# Shaping a minibinder against uteroglobin

The binder covers a largely helical surface of uteroglobin, where leucine, isoleucine, methionine and phenylalanine side chains lie among charged neighbours. The binder is an 80-residue miniprotein that meets this surface mainly through its second and third helices.

Target sequence: MFMHPGASAEICPSFLEVIKTLFMGTPSNYEAAMEPFSPDQDMSEAGAQLKMMVDTLPQKARDSIMKLLEKIIKSSLCN

Starting binder: DIKKLIKLIKKNLMKEGEFGRQAAKFLIAALKLAAEEGDKEALKAAKIVFYRFLYELAIRKGDKKRQKFAEKELKKLFSN

Modelled complex:
Amino acid sequence: MFMHPGASAEICPSFLEVIKTLFMGTPSNYEAAMEPFSPDQDMSEAGAQLKMMVDTLPQKARDSIMKLLEKIIKSSLCN
Amino acid sequence: DIKKLIKLIKKNLMKEGEFGRQAAKFLIAALKLAAEEGDKEALKAAKIVFYRFLYELAIRKGDKKRQKFAEKELKKLFSN
């Protein structure tokens, strides 16, 4: 069983910013973070609805997933 | 079981361009890590993110069956 991060080295730092702003940022921060990915209209609208929903989540839920993000960053795959 | 969820994530997001591909990879990594650590809150949060996204894509694509499925899963996650 391999444990090396090489097989999961596909998440770009710019997308990690999307996730960070989704949970911790303002709607404006989130929209700016998405621009490098040139999302089509369906994806942009779906993402906006997701952001609105995430902003209603309990802080406990947001904190839990941000802990995972830090671990994913530390095993960093797209530096 | 997260294996079925991972297949569903790949099926629905990998075809949605670079953003969708990156979202799928993040969600899969988050689900696997949350399950490995027994972090039920992180697992729940990752599922909510995915199912809300699936719901919104299904609406925009006119996929009523997928829309109803995602809505049902979201209701489960928001009920204690």

All structures and binding outcomes here are computed rather than measured. Each step makes one or two swaps in the baseline, the best binder so far.

## Step 1: Glu41Ile

Binder Glu41, in helix 3, rests against target Lys60. The Glu41Ile variant's predicted binding outperforms the starting design's. Isoleucine keeps that contact and adds target Ala61 and Ser64, so a branched nonpolar side chain probably fits this helical patch better. The swap enters the baseline.

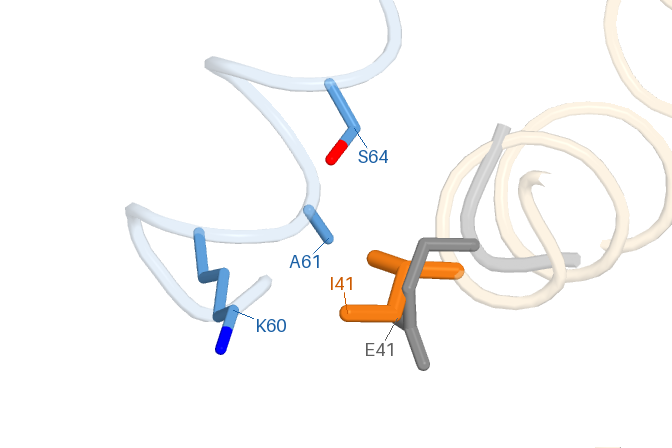
Glu41Ile beside target Lys60, Ala61 and Ser64, with the old side chain gray, the new one orange and target residues blue. Here and below, any dashes link polar atoms that lie close in one sampled model; the text follows the consensus of the predictions, so the two can differ.

## Step 2: Glu37Ala + Arg60Val

Binder Glu37, in helix 2, forms a salt bridge with target Lys71. Arg60, in helix 3, forms another with target Glu45 and lies against Asp42 and Ala46. This variant is predicted to be a weaker binder than the baseline. Both bridges vanish, alanine only grazes target Lys71, and valine misses target Ala46. Either shortened side chain could be responsible, and neither is kept.

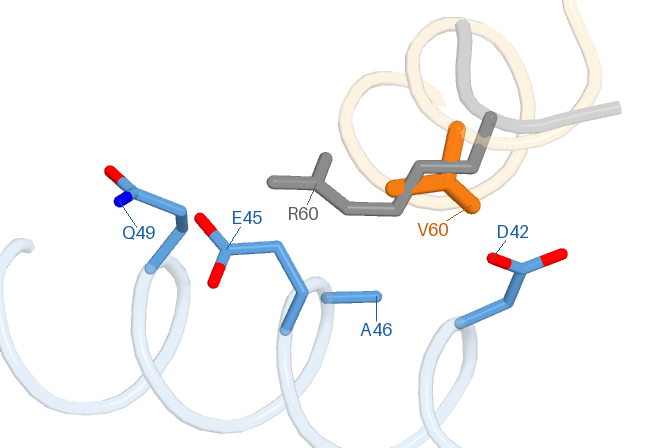
Arg60Val with target Asp42, Glu45, Ala46 and Gln49.

## Step 3: Ala23Met + Ala46Leu

Binder Ala23, in helix 2, touches target Phe15, while binder Ala46, in helix 3, scarcely reaches target Ile65. Against the target, the modelled variant performs better than the baseline. Methionine extends to target Ile19 as well as Phe15, and leucine settles against Ile65. Fuller hydrophobic packing is the likely reason, though the two contributions cannot be separated. Both swaps carry forward.

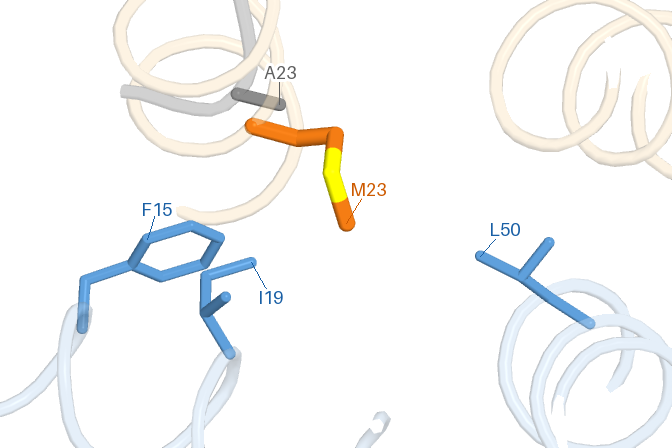
Ala23Met with target Phe15, Ile19 and Leu50.

## Step 4: Ile48Leu

Binder Ile48, in helix 3, lies against target Met53. The variant's computed binding parallels the baseline's. Leucine meets the same methionine, suggesting that either branching pattern serves here. Isoleucine stays.

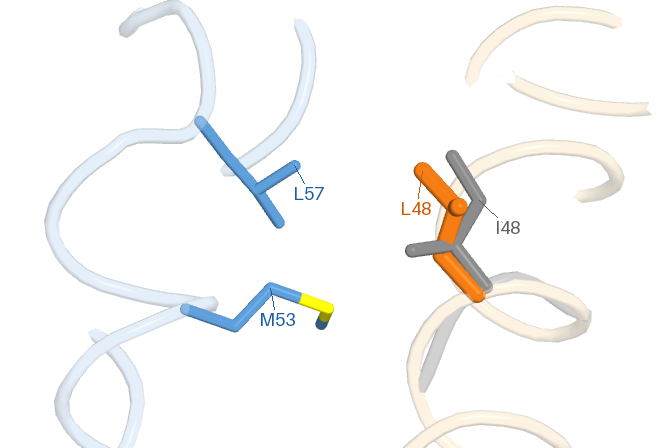
Ile48Leu with target Met53 and Leu57.

## Step 5: Gly20Trp + Glu36Phe

In binder helix 2, Gly20 brushes target Met43, and Glu36 has no lasting contact with the target. The variant is expected to bind more weakly than the baseline. Tryptophan now leans on target Met43, but binder Glu16 loses that residue, and binder Glu18 and Gln22 lose target Phe37. The bulky ring may displace its neighbours, outweighing new hydrogen bonds from binder Arg52 and Arg60, although Glu36Phe could also contribute. Both swaps are dropped.

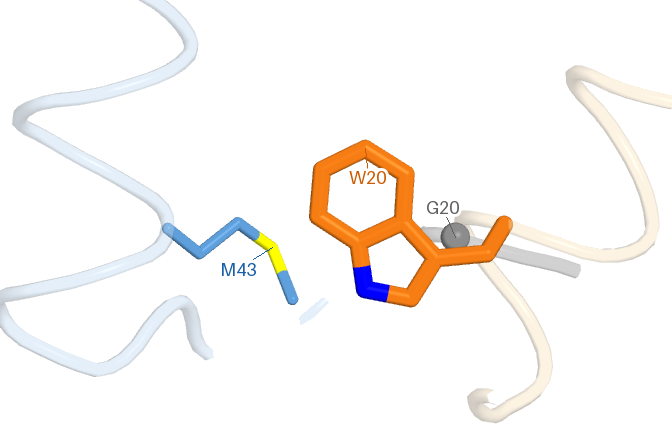
Gly20Trp with target Met43.

## Step 6: Arg60Lys

Binder Arg60 pairs with target Glu45 and also touches Asp42 and Ala46. Against the target, the lysine variant is predicted to perform worse than the baseline. The salt bridge survives, but the contact with target Ala46 goes, as it does with valine, and binder Lys25 leaves target Ala9. Arginine's reach and shape therefore seem to supply something that charge alone cannot. Arginine remains.

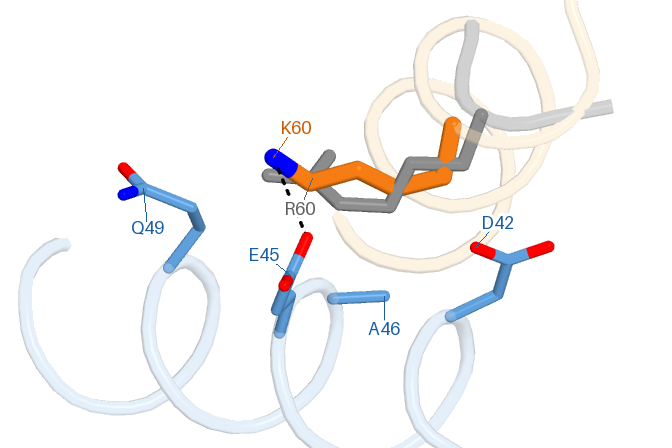
Arg60Lys with target Asp42, Glu45, Ala46 and Gln49.

## Step 7: Phe26Gln

Binder Phe26, in helix 2, sits among target Ile19, Leu69 and Ile72. The variant's predicted binding underperforms the baseline's by a wide margin. Glutamine touches target Phe15 and Ile19 but gives up Leu69 and Ile72, and neighbouring binder Lys25 also loses packing. A polar amide is probably a poor substitute for a ring that spans hydrophobic side chains from separate target helices. The swap is rejected.

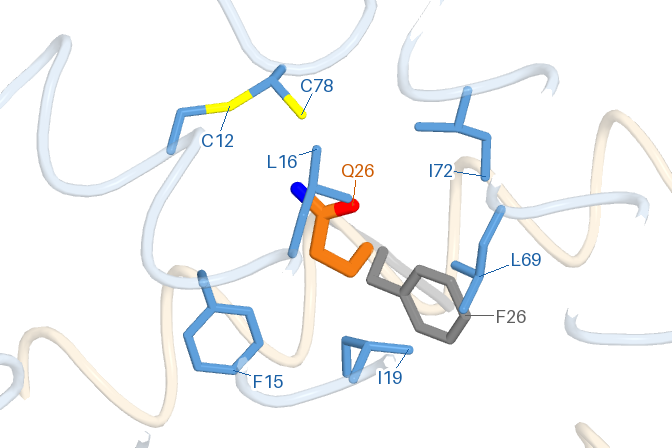
Phe26Gln with target residues including Phe15, Ile19, Leu69 and Ile72.

## Step 8: Glu37Asp

Binder Glu37 both lies alongside target Lys71 and pairs with its charge. The Glu37Asp variant is no different from the baseline in predicted binding. The shorter aspartate keeps the salt bridge without the packing, which suggests that the acid's length matters little. The baseline is unchanged.

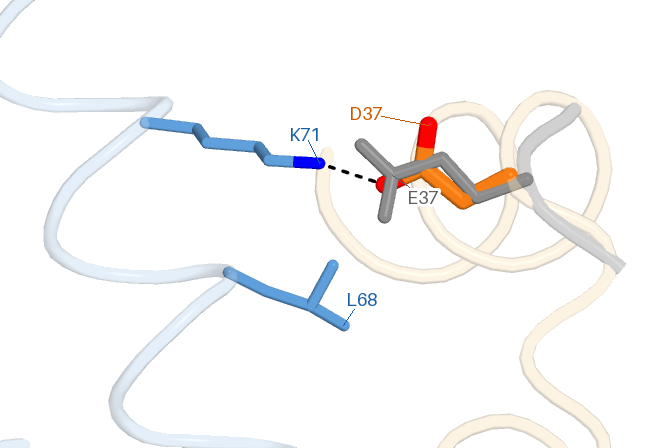
Glu37Asp with target Leu68 and Lys71.

## Step 9: Glu16Val + Leu33Phe

Binder Glu16, in a loop, touches target Met43, and Leu33, in helix 2, touches target Ile72. The modelled variant performs on par with the baseline. Both contacts persist, phenylalanine adds target Lys71, and binder Lys61 gains a salt bridge to target Asp42. The contacts do not explain why these additions bring no clear benefit. Neither swap is kept.

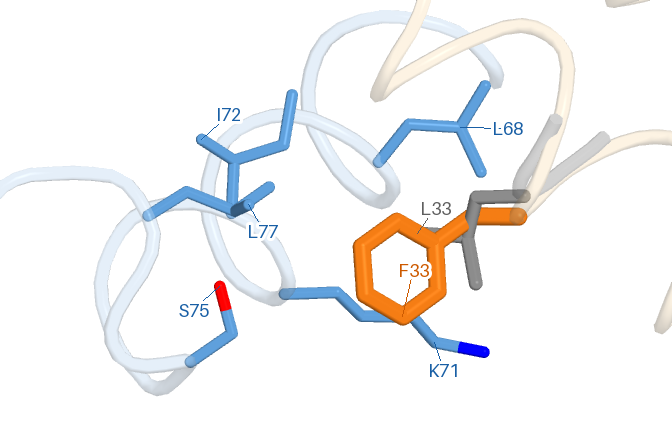
Leu33Phe with target Leu68, Lys71, Ile72, Ser75 and Leu77.

## Step 10: Ala29Lys

Binder Ala29, in helix 2, rests on target Ile72. The variant's expected binding matches the baseline's. Lysine reaches target Ile11 as well, presumably through its hydrocarbon stem, so the site appears to accept a long side chain without rewarding it. Alanine stays.

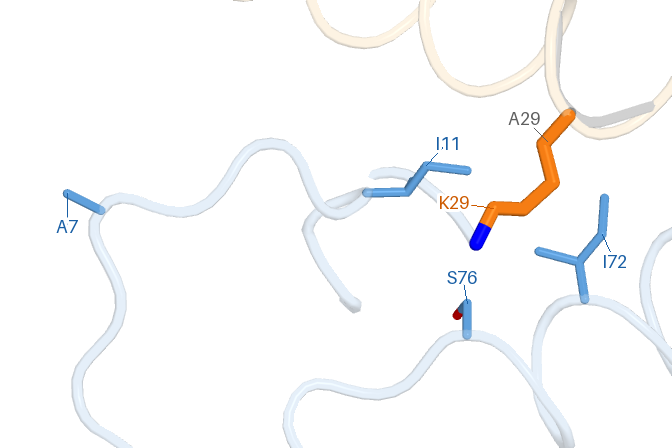
Ala29Lys with target Ala7, Ile11, Ile72 and Ser76.

## Step 11: Ala29Lys + Arg52Lys

Binder Ala29, against target Ile72, now changes together with Arg52, which lies across target Leu50 and Met53 from helix 3. This variant is predicted to bind about as well as the baseline. Binder Lys29 again adds target Ile11, and Lys52 adds target Gln49, while binder Lys25 loses target Ala9 and Ile11. Gains and losses may cancel, and the baseline stands.

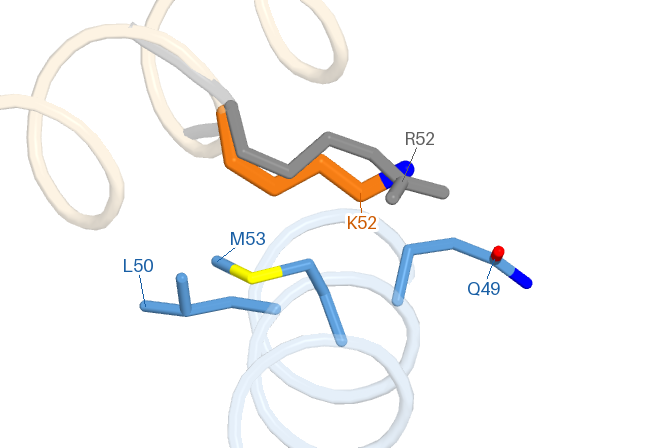
Arg52Lys with target Gln49, Leu50 and Met53.

## Step 12: Phe19Val + Glu37Tyr

Binder Phe19, in helix 2, contacts target Phe15, Val18, Met34, Phe37 and Met43, while binder Glu37 pairs with target Lys71. Against the target, the variant is computed to perform better than the baseline. Valine retains only target Met34, Phe37 and Met43. Tyrosine gives up the salt bridge but covers target Leu68 and Lys71, and binder Phe26 gains target Phe23.

Tyrosine's broad face may repay the lost charge pair, or the smaller valine may let helix 2 seat differently. Neither swap is tested alone, and both enter the baseline.

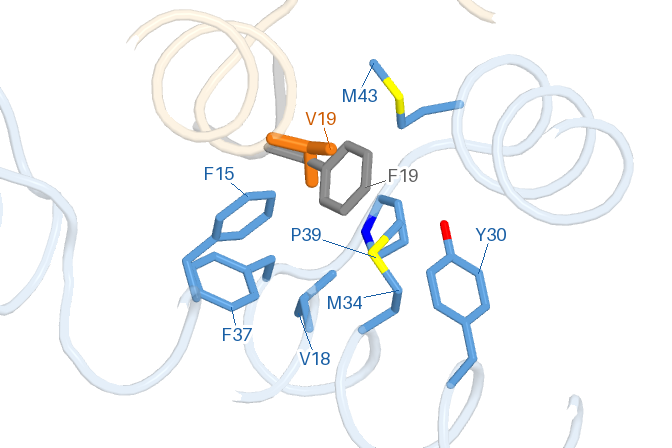
Phe19Val with target residues including Phe15, Val18, Met34, Phe37 and Met43.

## Step 13: Gln22Asp + Phe26Tyr

Binder Gln22, in helix 2, hydrogen-bonds to the backbone of target Cys12 and touches Phe15. Binder Phe26 now contacts target Ile19, Phe23, Leu69 and Ile72. The variant's predicted binding falls far below the baseline's. Aspartate loses the hydrogen bond and meets only target Ile11, while tyrosine leaves the hydrophobic cluster for target Ile11, Cys12 and Phe15. As with glutamine, a polar group at position 26 may be costly to bury, but the lost bond could matter too. Both swaps are discarded.

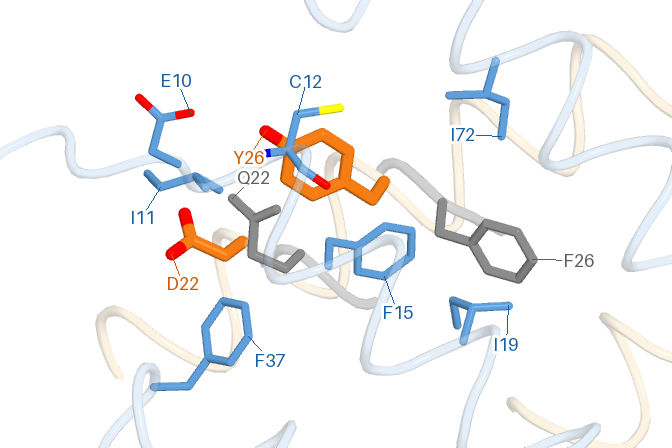
Gln22Asp + Phe26Tyr with target residues including Ile11, Cys12, Phe15, Ile19 and Ile72.

## Step 14: Leu57Ala + Lys61Ser

In binder helix 3, Leu57 covers target Met43 and Ala46, and Lys61 skims target Asp42. The variant is predicted to be a much weaker binder than the baseline. Neither small replacement holds a contact, and binder Phe53 and Arg60 both lose target Ala46. This end of the helix probably loses its seating, though the effect cannot be assigned to one swap. Neither is retained.

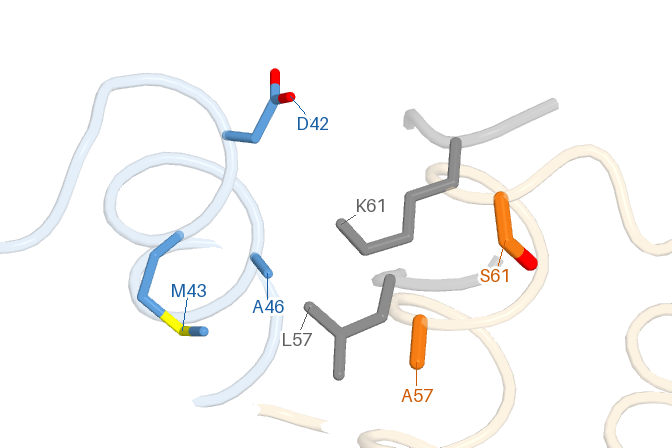
Leu57Ala + Lys61Ser with target Asp42, Met43 and Ala46.

## Step 15: Asp39Leu + Lys61Thr

Binder Asp39, in the loop between helices 2 and 3, only grazes target Ser64, as binder Lys61 does target Asp42. The modelled variant performs far worse than the baseline. It cannot be placed reliably on the target, so contacts offer no explanation. Aspartate often stabilizes the start of a helix, and losing that support is one possibility. The baseline holds.

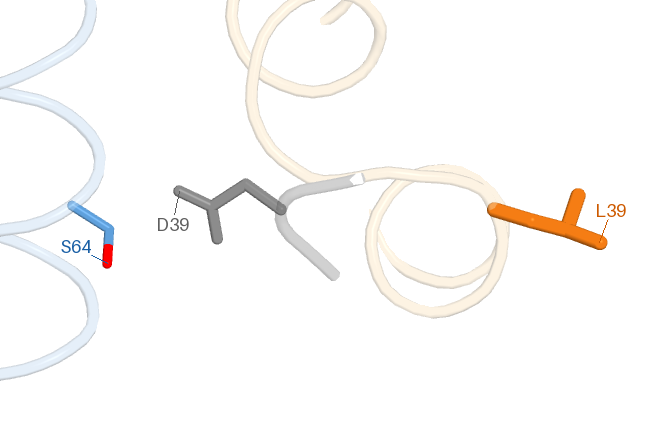
Asp39Leu near target Ser64, with the variant superimposed on the baseline's pose.

## Step 16: Gly20Ser + Ala29Leu

Binder Gly20 lightly touches target Met43, and Ala29 rests on target Ile72. The variant's predicted binding parallels the baseline's. Serine remains marginal, while leucine adds target Ile11 and Leu77. Elsewhere, binder Phe26 loses target Phe23, Tyr37 loses target Leu68, and Phe53 loses target Ala46, perhaps offsetting the gain. Neither swap is adopted.

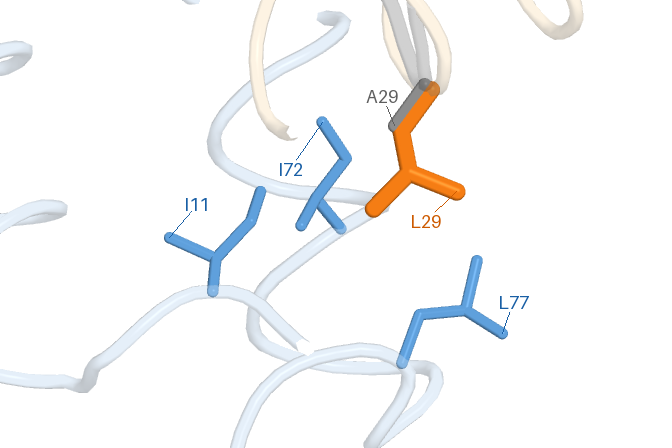
Ala29Leu with target Ile11, Ile72 and Leu77.

## What uteroglobin asks of a binder

The best design is the baseline from step 12, carrying Phe19Val + Ala23Met + Glu37Tyr + Glu41Ile + Ala46Leu. Its interface is modelled with confidence, and its predicted binding is far better than the starting design's.

Final binder: DIKKLIKLIKKNLMKEGEVGRQMAKFLIAALKLAAEYGDKIALKALKIVFYRFLYELAIRKGDKKRQKFAEKELKKLFSN

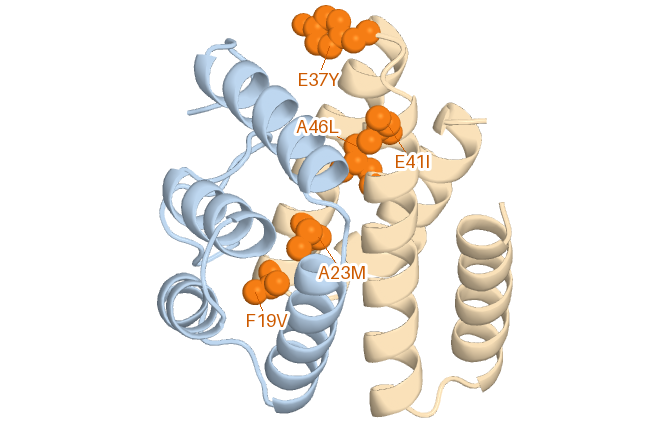
The final complex, with the target pale blue, the binder pale orange and side chains that differ from the start as orange spheres.

The predictions favor well-fitted nonpolar packing. On binder helix 2, Phe26 reaches target Ile19, Phe23, Leu69 and Ile72, while Gln22 bonds to the target backbone. On helix 3, Val49, Phe53 and Leu57 cover the patch around target Met43, Ala46 and Leu50, though the first two are never varied. Arginine is preferred to lysine at binder position 60, beside target Glu45, and isoleucine to glutamate at position 41. Binder Met23 with Leu46, and Val19 with Tyr37, are favored as pairs.

The predictions disfavor polar groups at binder position 26 and a shorter side chain at 60. Paired swaps also caution against trimming 57 and 61, placing large aromatics at 20 and 36, or replacing Asp39 and Lys61 together. Binder positions 29, 33, 48 and 52 tolerate the swaps tried without clear gain, so an added contact alone is no assurance of better predicted binding.